# Fitting an antibody to a charged helical surface of UvrB

Helices rich in glutamate and lysine, with leucine and methionine in between, pose a double problem: a binder must cover the greasy side chains without stranding the neighbouring charges away from water. Here an antibody Fv meets such a surface on UvrABC system protein B from a Lachnospiraceae bacterium.

The target sequence, possibly a single domain: MRDLIAVSKKVAAEELRMEKDQESMSKKELEKLIQDLTKQMKKAAAELNFEAAAELRDKLVELKKMLNDL

The starting antibody: VH: QVQLVQSGGEVKKPGASVKVSCKASGYGSIILGASWVRQAPGQGLEWMGWIHQILGLEKYAQKVQGRVSMTIDTHTSTANMELRSLRSDDTAVYYCAKGIAEFSGDYPYFAIDVWGQGTTVTVSS VL: DVVMTQSPLSLPVTLGQPASISCRSSQSLVDGDGDTWLSWFQQRPGQSPRRLIYKASNRASGVPDRFSGSGSGTDFTLKISRVEAEDVGVYYCMQSVTDPFTFGGGTKVEIK

A model of the two together, with the target as the first chain:
């Protein structure tokens, strides 16, 4: 009886921690992807591959909007 | 609480199709990429494929290639998987999982993060 | 395809004692930047899988510190320092260094 209550509390606390971390992980995911694609866009522009750079810029605009809306 | 909520279980006949949906729920949840993994009764985990909507990339396991489609709607935070021409050996629990892309140089590596609760698909005549 | 071999297949343990699970891959899981694309998942009875460890040794958010991952290249270990009742379930390793992603066969942990 007491052991079941303690196990239930531990599972509930674990679940709450996971929910709070989900929002932080979404921001980290978007920020990392923006960083990576920015690097790729600059490389494409430096190599004069302007079509690839423009495609990456469009993806970056979408990602930055998602980050701002969080 | 489940952060990814999947559509309900289905019973199908051989030759039919099934579509399983997967919606990110909870405050601040997003889906940019997803993997689909299935588990036949009493068996281990089998990867079916992944999709990343922003990168415009997708890959499917050879066993299901040509029969499977995957989509993500980032506006509604919903991933969908459709498996066509069902066979009895497609009977399984189907899981969606949030996929995270990480780059090494120009190459994206893909991790499986949060999993949905699973959707049971039974294919029987 | 990369073959992932787990041992043991079944692991009966005594509450409070350590447990160790082995995973071996048929090729290196290390990328060009030195990251290792090996993950560990826990599937409790009747539940979906849950990520425990990513990149061989990093605990996922909310995972107790009694879980640890180690290893490099092709040989990996998941350790539970003191097994609790809630740790019962099947544990899977997975590689995501190359398509298709492949899982080990699973290790069933149960209390003696």
């Amino acid at each position: 009886m007491r052991d079941l209550i303690a196990v239930s509390k531990k599972v509930a606390a674990e679940e709450l921690r996971m929910e709070k971390d989900q929002e932080s992980m979404s921001k980290k995911e978007l920020e990392k992807l923006i960083q990576d694609l920015t690097k790729q866009m600059k490389k494409a522009a430096a190599e004069l591959n302007f079509e690839a750079a423009a495609e990456l810029r469009d993806k970056l605009v979408e990602l930055k909007k998602m980050l701002n809306d969080l | 609480q489940v952060q990814l909520v999947q559509s309900g279980g289905e019973v199908k006949k051989p030759g039919a199709s099934v579509k399983v949906s997967c919606k990110a729920s909870g405050y601040g949840s997003i889906i940019l990429g997803a993997s689909w993994v299935r588990q036949a009764p009493g068996q281990g985990l089998e990867w079916m494929g992944w999709i990343h909507q922003i990168l415009g990339l997708e890959k499917y396991a050879q066993k299901v290639q040509g029969r499977v489609s995957m989509t993500i709607d980032t506006h509604t935070s919903t991933a969908n998987m459709e498996l066509r021409s069902l066979r009895s050996d497609d009977t399984a629990v189907y899981y969606c999982a949030k996929g995270i892309a990480e780059f090494s140089g120009d190459y994206p590596y893909f991790a499986i993060d949060v999993w949905g609760q699973g959707t049971t698909v039974t294919v029987s005549s | 395809d990369v073959v992932m071999t787990q041992s043991p297949l079944s692991l009966p343990v005594t509450l409070g004692q350590p447990a160790s699970i082995s995973c071996r891959s048929s090729q290196s899981l290390v990328d060009g930047d030195g990251d290792t694309w090996l993950s560990w998942f826990q599937q409790r009875p009747g539940q979906s899988p849950r990520r425990l460890i990513y990149k061989a040794s990093n605990r996922a958010s909310g995972v107790p510190d009694r879980f640890s991952g180690s290893g490099s290249g092709t040989d990996f270990t998941l350790k539970i320092s003191r097994v609790e009742a809630e740790d019962v379930g099947v544990y899977y390793c997975m590689q995501s260094v190359t398509d298709p992603f492949t899982f080990g066969g699973g290790t069933k942990v149960e209390i003696k």

All structures and outcomes here are computed predictions, untested by experiment. H: and L: mark the antibody's heavy and light chains, numbered sequentially rather than by an antibody scheme; target residues have no prefix. Each step mutates the template, the best design so far.

## 1. H:Gly28→Ser and H:Asp106→Thr

Does this pair improve binding over the starting design?

Prediction: No, binding declines sharply.

In the template, the H:Gly28 backbone in CDR-H1 hydrogen-bonds to Ser26, and H:Asp106 in CDR-H3 forms a salt bridge with Lys43. Threonine gives up that charge and serine restricts the backbone, but the variant cannot be placed reliably, leaving the cause open.

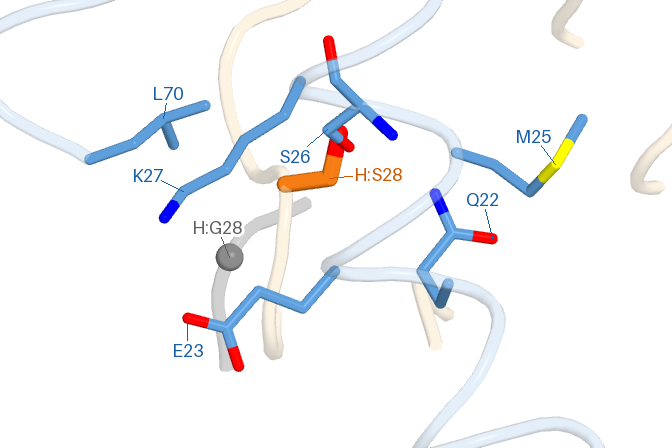
H:Gly28→Ser overlaid on the template pose, with the old residue gray, the new orange, and target residues including Ser26 blue. Each close-up shows one of several predicted models, with close polar atoms joined by dashes; the discussion ignores those that don't recur across predictions.

## 2. H:Lys98→Ser and H:Ile100→Met

Up, down or flat: where does binding go?

Prediction: Far down.

Both original CDR-H3 residues meet Glu29, lysine through a salt bridge and isoleucine through packing. No dependable pose emerges afterwards. Leaving Glu29 without its positive partner is a plausible cost, though methionine may contribute.

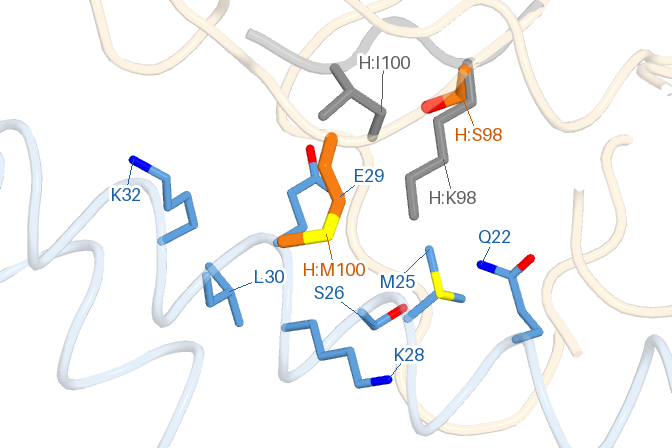
H:Lys98→Ser and H:Ile100→Met overlaid on the template pose near Met25, Glu29 and Lys32.

## 3. H:Gly28→Ser and H:Gly99→Leu

Is this a stronger or a weaker candidate?

Prediction: Much weaker, it seems.

H:Gly28 bonds to Ser26, while H:Gly99 in CDR-H3 only grazes Glu29. Replacing glycines can restrict a loop's shape, but with the variant's placement uncertain, neither mutation can be singled out.

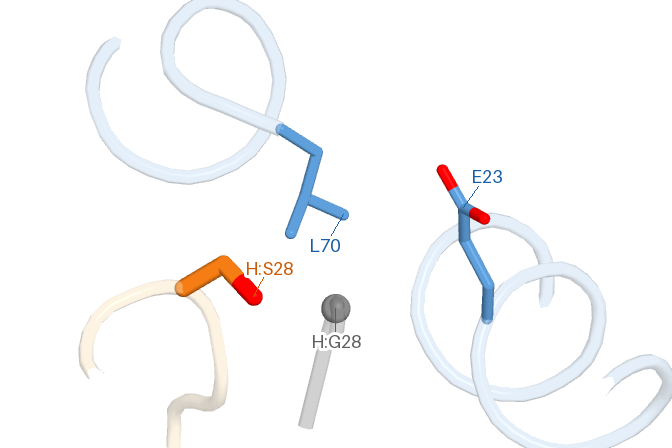
H:Gly28→Ser overlaid on the template pose near Glu23 and Leu70.

## 4. H:Ile30→Tyr and H:Gly33→Pro

Should this count as a downgrade?

Prediction: Yes, a large one.

In CDR-H1, H:Ile30 rests against Ser26 and Leu30, while H:Gly33 has no lasting contact. The variant finds no convincing fit, perhaps because the ring is bulky or proline distorts the loop.

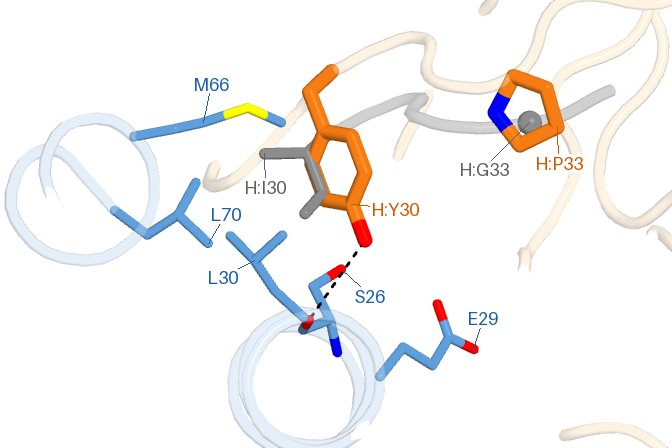
H:Ile30→Tyr and H:Gly33→Pro with Ser26, Leu30 and Met66.

## 5. H:Gln53→Arg and H:Ala111→Tyr

Does this version bind better than the template?

Prediction: Yes, binding improves.

Neither position, in CDR-H2 and CDR-H3 respectively, touches the target steadily before or after. The gains lie elsewhere: H:Val2 packs against Gln22, the H:Phe103 backbone hydrogen-bonds to Asp36, and H:Asp106 to Gln40. The effect may be indirect, through loop shape. Both mutations join the template.

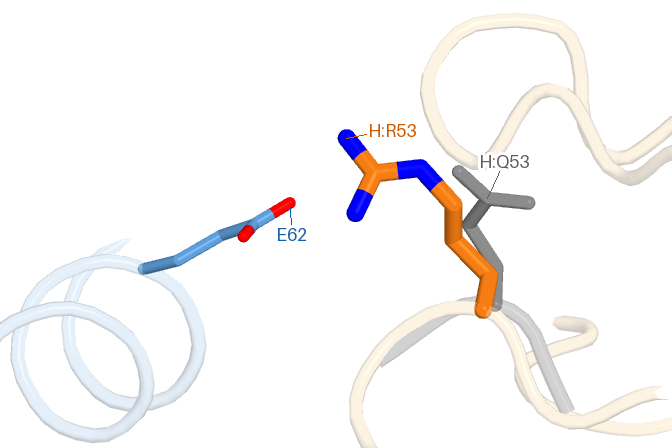
H:Gln53→Arg with Glu62.

## 6. H:Gly56→Met and H:Asp106→Thr

Does binding rise, fall or hold?

Prediction: It falls.

H:Met56 in CDR-H2 merely brushes Lys59, as glycine does. H:Thr106 packs against Gln40 but lacks aspartate's hydrogen bond there and its salt bridge to Lys43. Backbone bonds from H:Ile54 to Lys59 and H:Phe103 to Asp36 also vanish. These polar losses may outweigh new packing between H:Phe103 and Leu33.

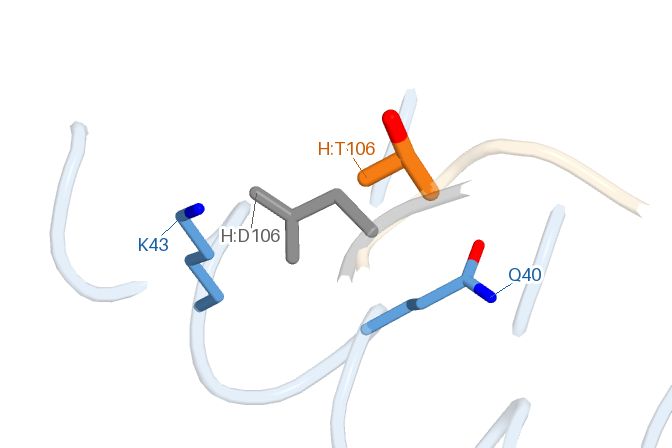
H:Asp106→Thr with Gln40 and Lys43.

## 7. H:Gly28→Ser and H:Ile30→Tyr

Would these make a stronger or a weaker binder?

Prediction: Weaker, it seems.

H:Ser28 loses the backbone bond to Ser26, and H:Tyr30 trades isoleucine's partners, Ser26 and Leu30, for Met66 and Leu70. The ring finds greasy company, but apparently not enough to repay the losses.

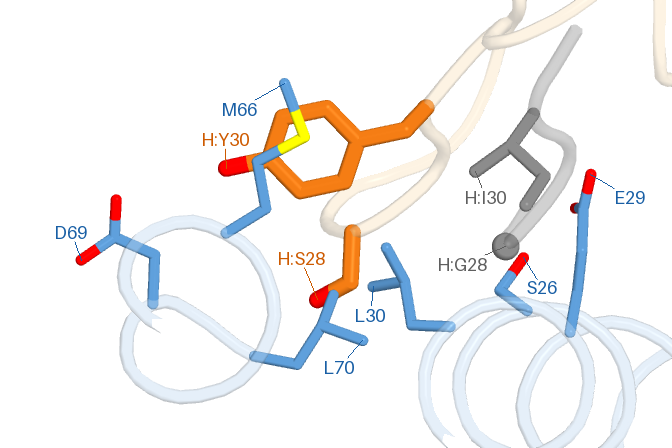
H:Gly28→Ser and H:Ile30→Tyr with Ser26, Leu30, Met66 and Leu70.

## 8. H:Ile30→Asn and H:Glu102→Asp

Is this a downgrade from the template?

Prediction: Yes, a severe one.

The variant has no trustworthy pose. H:Glu102 in CDR-H3 only skims Lys32 and Asp36, so suspicion falls more on asparagine, which puts a polar amide where isoleucine covers Leu30.

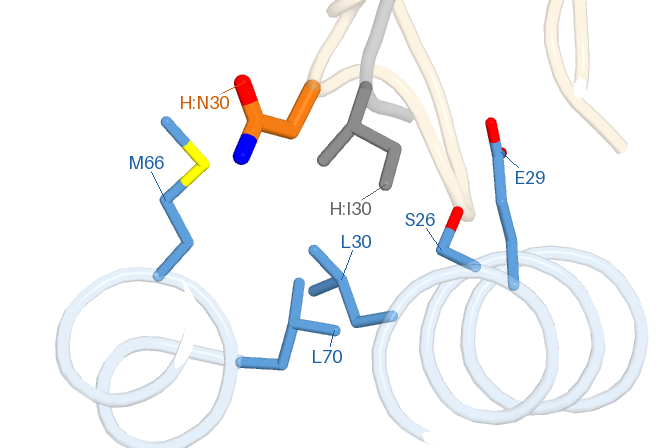
H:Ile30→Asn overlaid on the template pose near Ser26 and Leu30.

## 9. H:Leu55→Asn and H:Glu102→Gln

Does binding improve with this pair?

Prediction: No, it drops steeply.

H:Leu55 in CDR-H2 makes a hydrophobic contact with Leu37 that asparagine is ill suited to replace. Glutamine meanwhile removes a peripheral charge. The first seems likelier to matter, but no reliable complex is available to check.

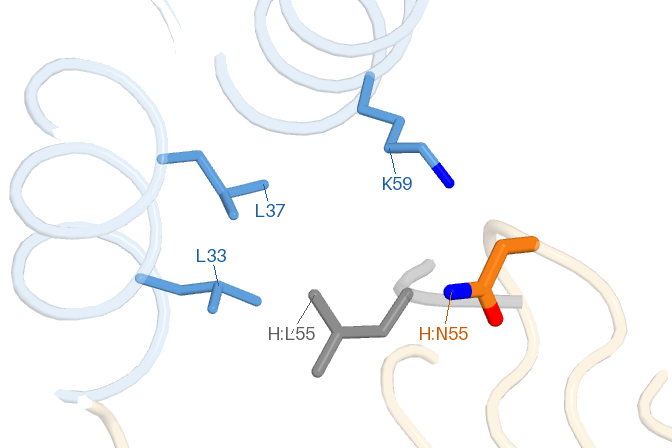
H:Leu55→Asn overlaid on the template pose near Leu33, Leu37 and Lys59.

## 10. H:Ser29→Phe and H:Leu55→Val

Is binding up, down or flat?

Prediction: Down, by a lot.

H:Ser29 in CDR-H1 lightly touches Gln22 and Ser26, where phenylalanine may crowd. Valine stays hydrophobic but may be too short to reach Leu37. Both ideas are tentative, since the binding geometry is unresolved.

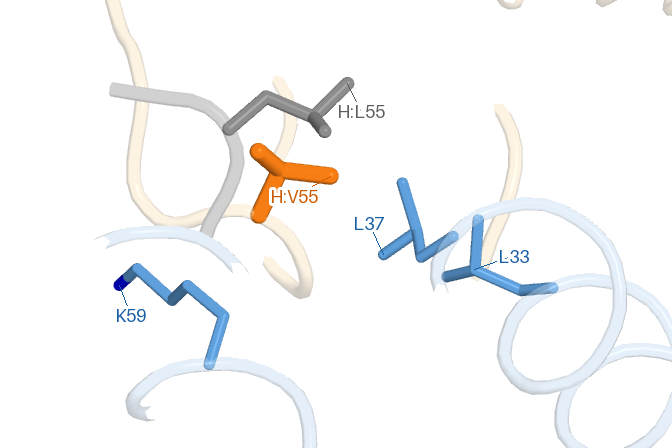
H:Leu55→Val with Leu33, Leu37 and Lys59.

## 11. H:Gly28→Ser and H:Ile54→Arg

Does the candidate become stronger or weaker?

Prediction: Far weaker, apparently.

H:Ile54 in CDR-H2 lies against Lys59, Glu62 and Leu63. Arginine could in principle pair with Glu62, but also brings charge beside a lysine and a leucine. The variant cannot be positioned with confidence, and serine may again disturb the Ser26 contact.

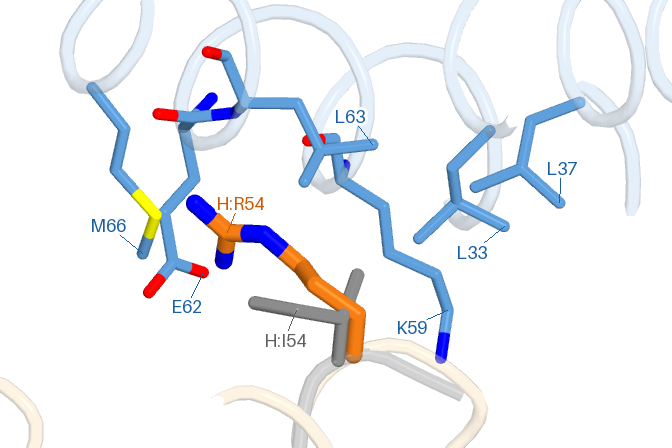
H:Ile54→Arg overlaid on the template pose near Lys59, Glu62 and Leu63.

## 12. H:Ile30→Val and H:Leu32→Asp

Do these mutations amount to a downgrade?

Prediction: Yes, a major one.

Valine trims the side chain covering Leu30, while aspartate replaces the CDR-H1 leucine against Met66. Burying a carboxylate there would probably be costly, though no credible pose shows where it goes.

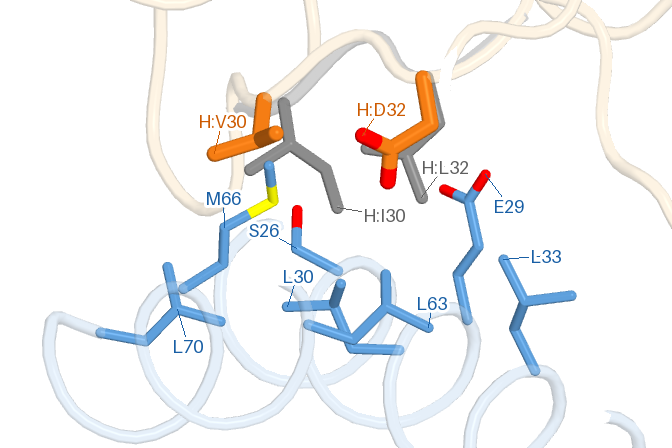
H:Ile30→Val and H:Leu32→Asp overlaid on the template pose near Glu29, Leu30 and Met66.

## 13. H:Gly99→Leu and H:Tyr107→Glu

Compared with the template, is binding better?

Prediction: Yes, it improves.

H:Leu99 grazes Glu29 just as glycine does, and neither H:Tyr107 nor H:Glu107, also in CDR-H3, holds a steady contact. Elsewhere, H:Leu32 regains packing against Glu29, H:Gln3 replaces H:Val2 at Gln22, and H:Ile54 leaves Glu62. These exchanges do not clearly explain the gain.

Both mutations join the template. Leucine's acceptance here points toward H:Ser28 as the problem in step 3, although the background differs.

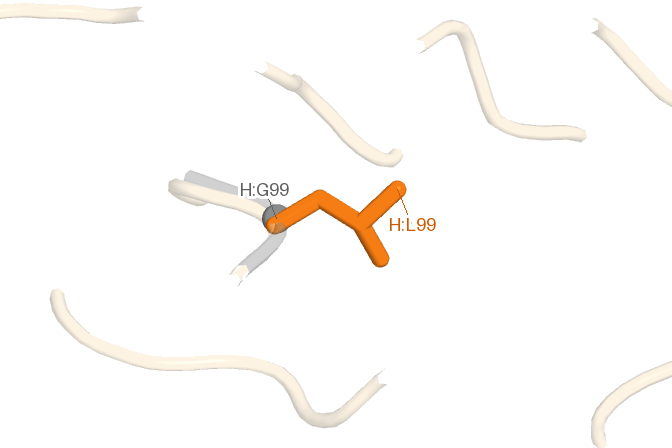
H:Gly99→Leu, with no target residue close enough to draw.

## 14. H:Ala101→Val and H:Asp106→Thr

Up, down or flat after these CDR-H3 mutations?

Prediction: About flat.

Threonine again forfeits the Lys43 salt bridge and Gln40 hydrogen bond, while valine brushes Leu33 where alanine has no steady contact. H:Phe103 loses its Asp36 bond and H:Gln3 leaves Gln22, but new packing of H:Phe103 against Leu33 and H:Tyr27 against Glu19 may compensate. The template stays unchanged.

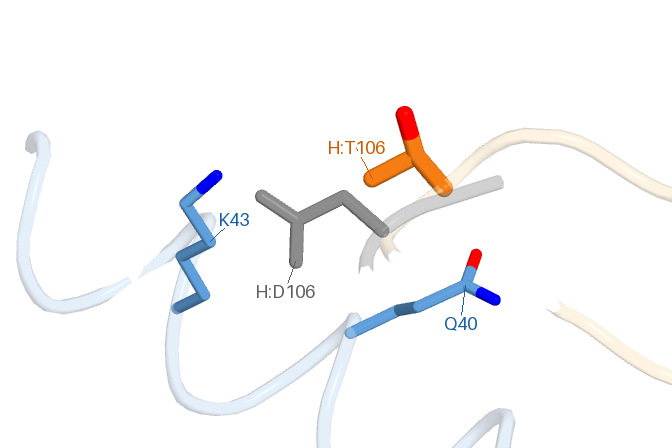
H:Asp106→Thr beside Gln40 and Lys43.

## 15. H:Gly28→Ser and H:Ile30→Tyr

On the current template, does this pair give a stronger or a weaker candidate?

Prediction: Weaker, it seems.

This time H:Ser28 keeps the Ser26 bond, so losing it cannot explain both this result and step 7. Tyrosine's move from Ser26 and Leu30 to Met66 and Leu70 is common to both, making it the likelier cause. H:Asp106 also loses its Gln40 bond and Lys43 packing, while H:Phe103 gains Leu33.

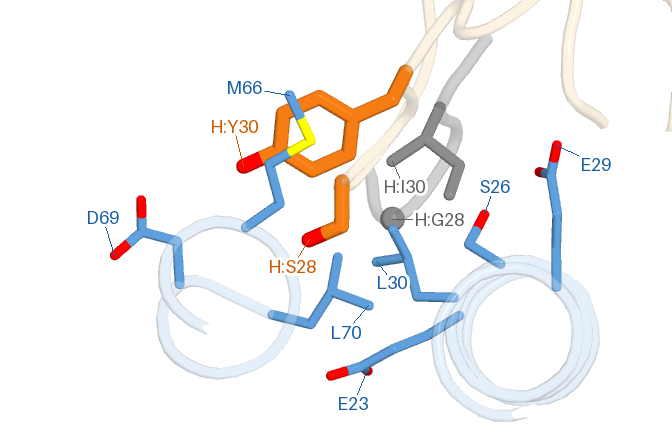
H:Gly28→Ser and H:Ile30→Tyr beside Ser26, Leu30, Met66 and Leu70.

## 16. H:Ile30→His and H:Ile100→Tyr

Should we consider this variant a downgrade?

Prediction: Yes, a large one.

Histidine keeps the packing against Ser26 and Leu30 and adds a hydrogen bond to Glu29. Tyrosine, like isoleucine, lies against Glu29. Only the contact between H:Gln3 and Gln22 disappears, so the contacts hardly account for such a drop.

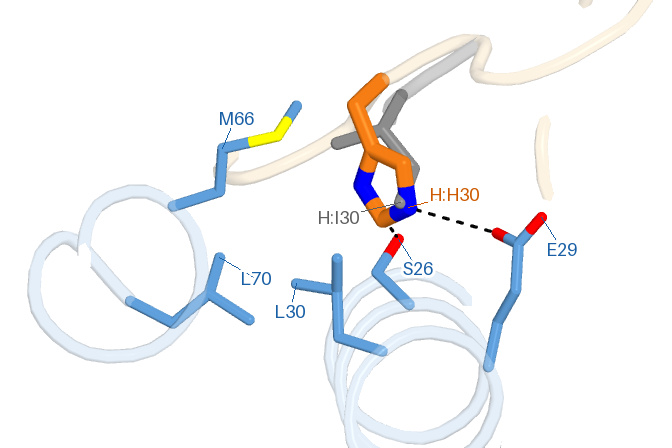
H:Ile30→His with Ser26, Glu29 and Leu30.

## 17. H:Leu55→Phe and H:Asp106→Gly

Does this version improve on the template's binding?

Prediction: No, binding declines greatly.

Phenylalanine only skims Leu33 and Leu37, losing leucine's packing despite its greater size. Glycine gives up the bonds to Gln40 and Lys43. The pose shifts, plausibly because two footholds loosen together.

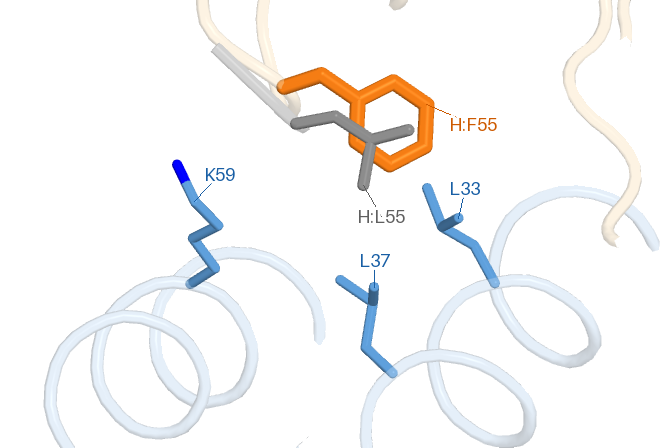
H:Leu55→Phe with Leu33, Leu37 and Lys59.

## What this target wants

The best design comes from step 13 and carries H:Gln53→Arg, H:Gly99→Leu, H:Tyr107→Glu and H:Ala111→Tyr. It is predicted to bind far better than the start, with moderate confidence in its interface.

Its sequence: VH: QVQLVQSGGEVKKPGASVKVSCKASGYGSIILGASWVRQAPGQGLEWMGWIHRILGLEKYAQKVQGRVSMTIDTHTSTANMELRSLRSDDTAVYYCAKLIAEFSGDEPYFYIDVWGQGTTVTVSS VL: DVVMTQSPLSLPVTLGQPASISCRSSQSLVDGDGDTWLSWFQQRPGQSPRRLIYKASNRASGVPDRFSGSGSGTDFTLKISRVEAEDVGVYYCMQSVTDPFTFGGGTKVEIK

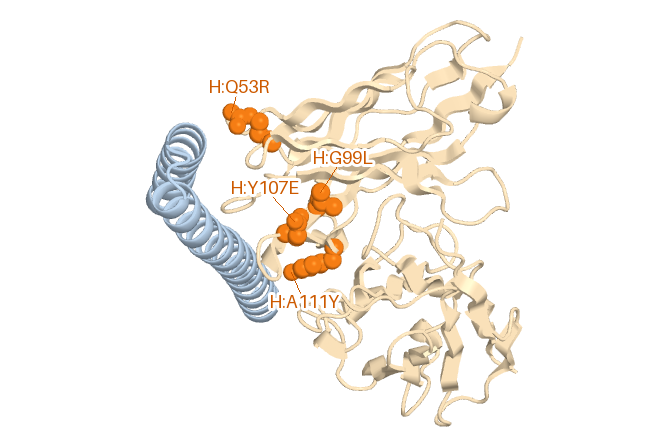
The final complex, with the target pale blue, the antibody pale orange and the mutated side chains as orange spheres.

The heavy chain carries the modelled interface. Because every mutation comes paired, preferences at single positions remain inferences.

The predictions favor branched aliphatic side chains over the target's greasy residues: H:Ile30 on Leu30, H:Leu32 on Met66, H:Ile54 on Leu33 and Leu63, and H:Leu55 on Leu37. Aromatic H:Phe103, never varied, covers Asp36, Leu37 and Gln40.

Around these, they favor H:Gly28 at Ser26, H:Ile100 against Glu29, and complementary charges. H:Lys98 pairs with Glu29 and H:Asp106 with Lys43, although step 14 suggests the latter bridge can be offset. In the final model, Glu62 also takes a hydrogen bond from framework H:Thr74 and a salt bridge from H:Arg53 that is not evident in step 5.

The predictions argue against polar or resized replacements for the aliphatic residues, and against serine in place of H:Gly28. They favor preserving the established contacts and exploring nearby loop positions that initially touch the target little or not at all.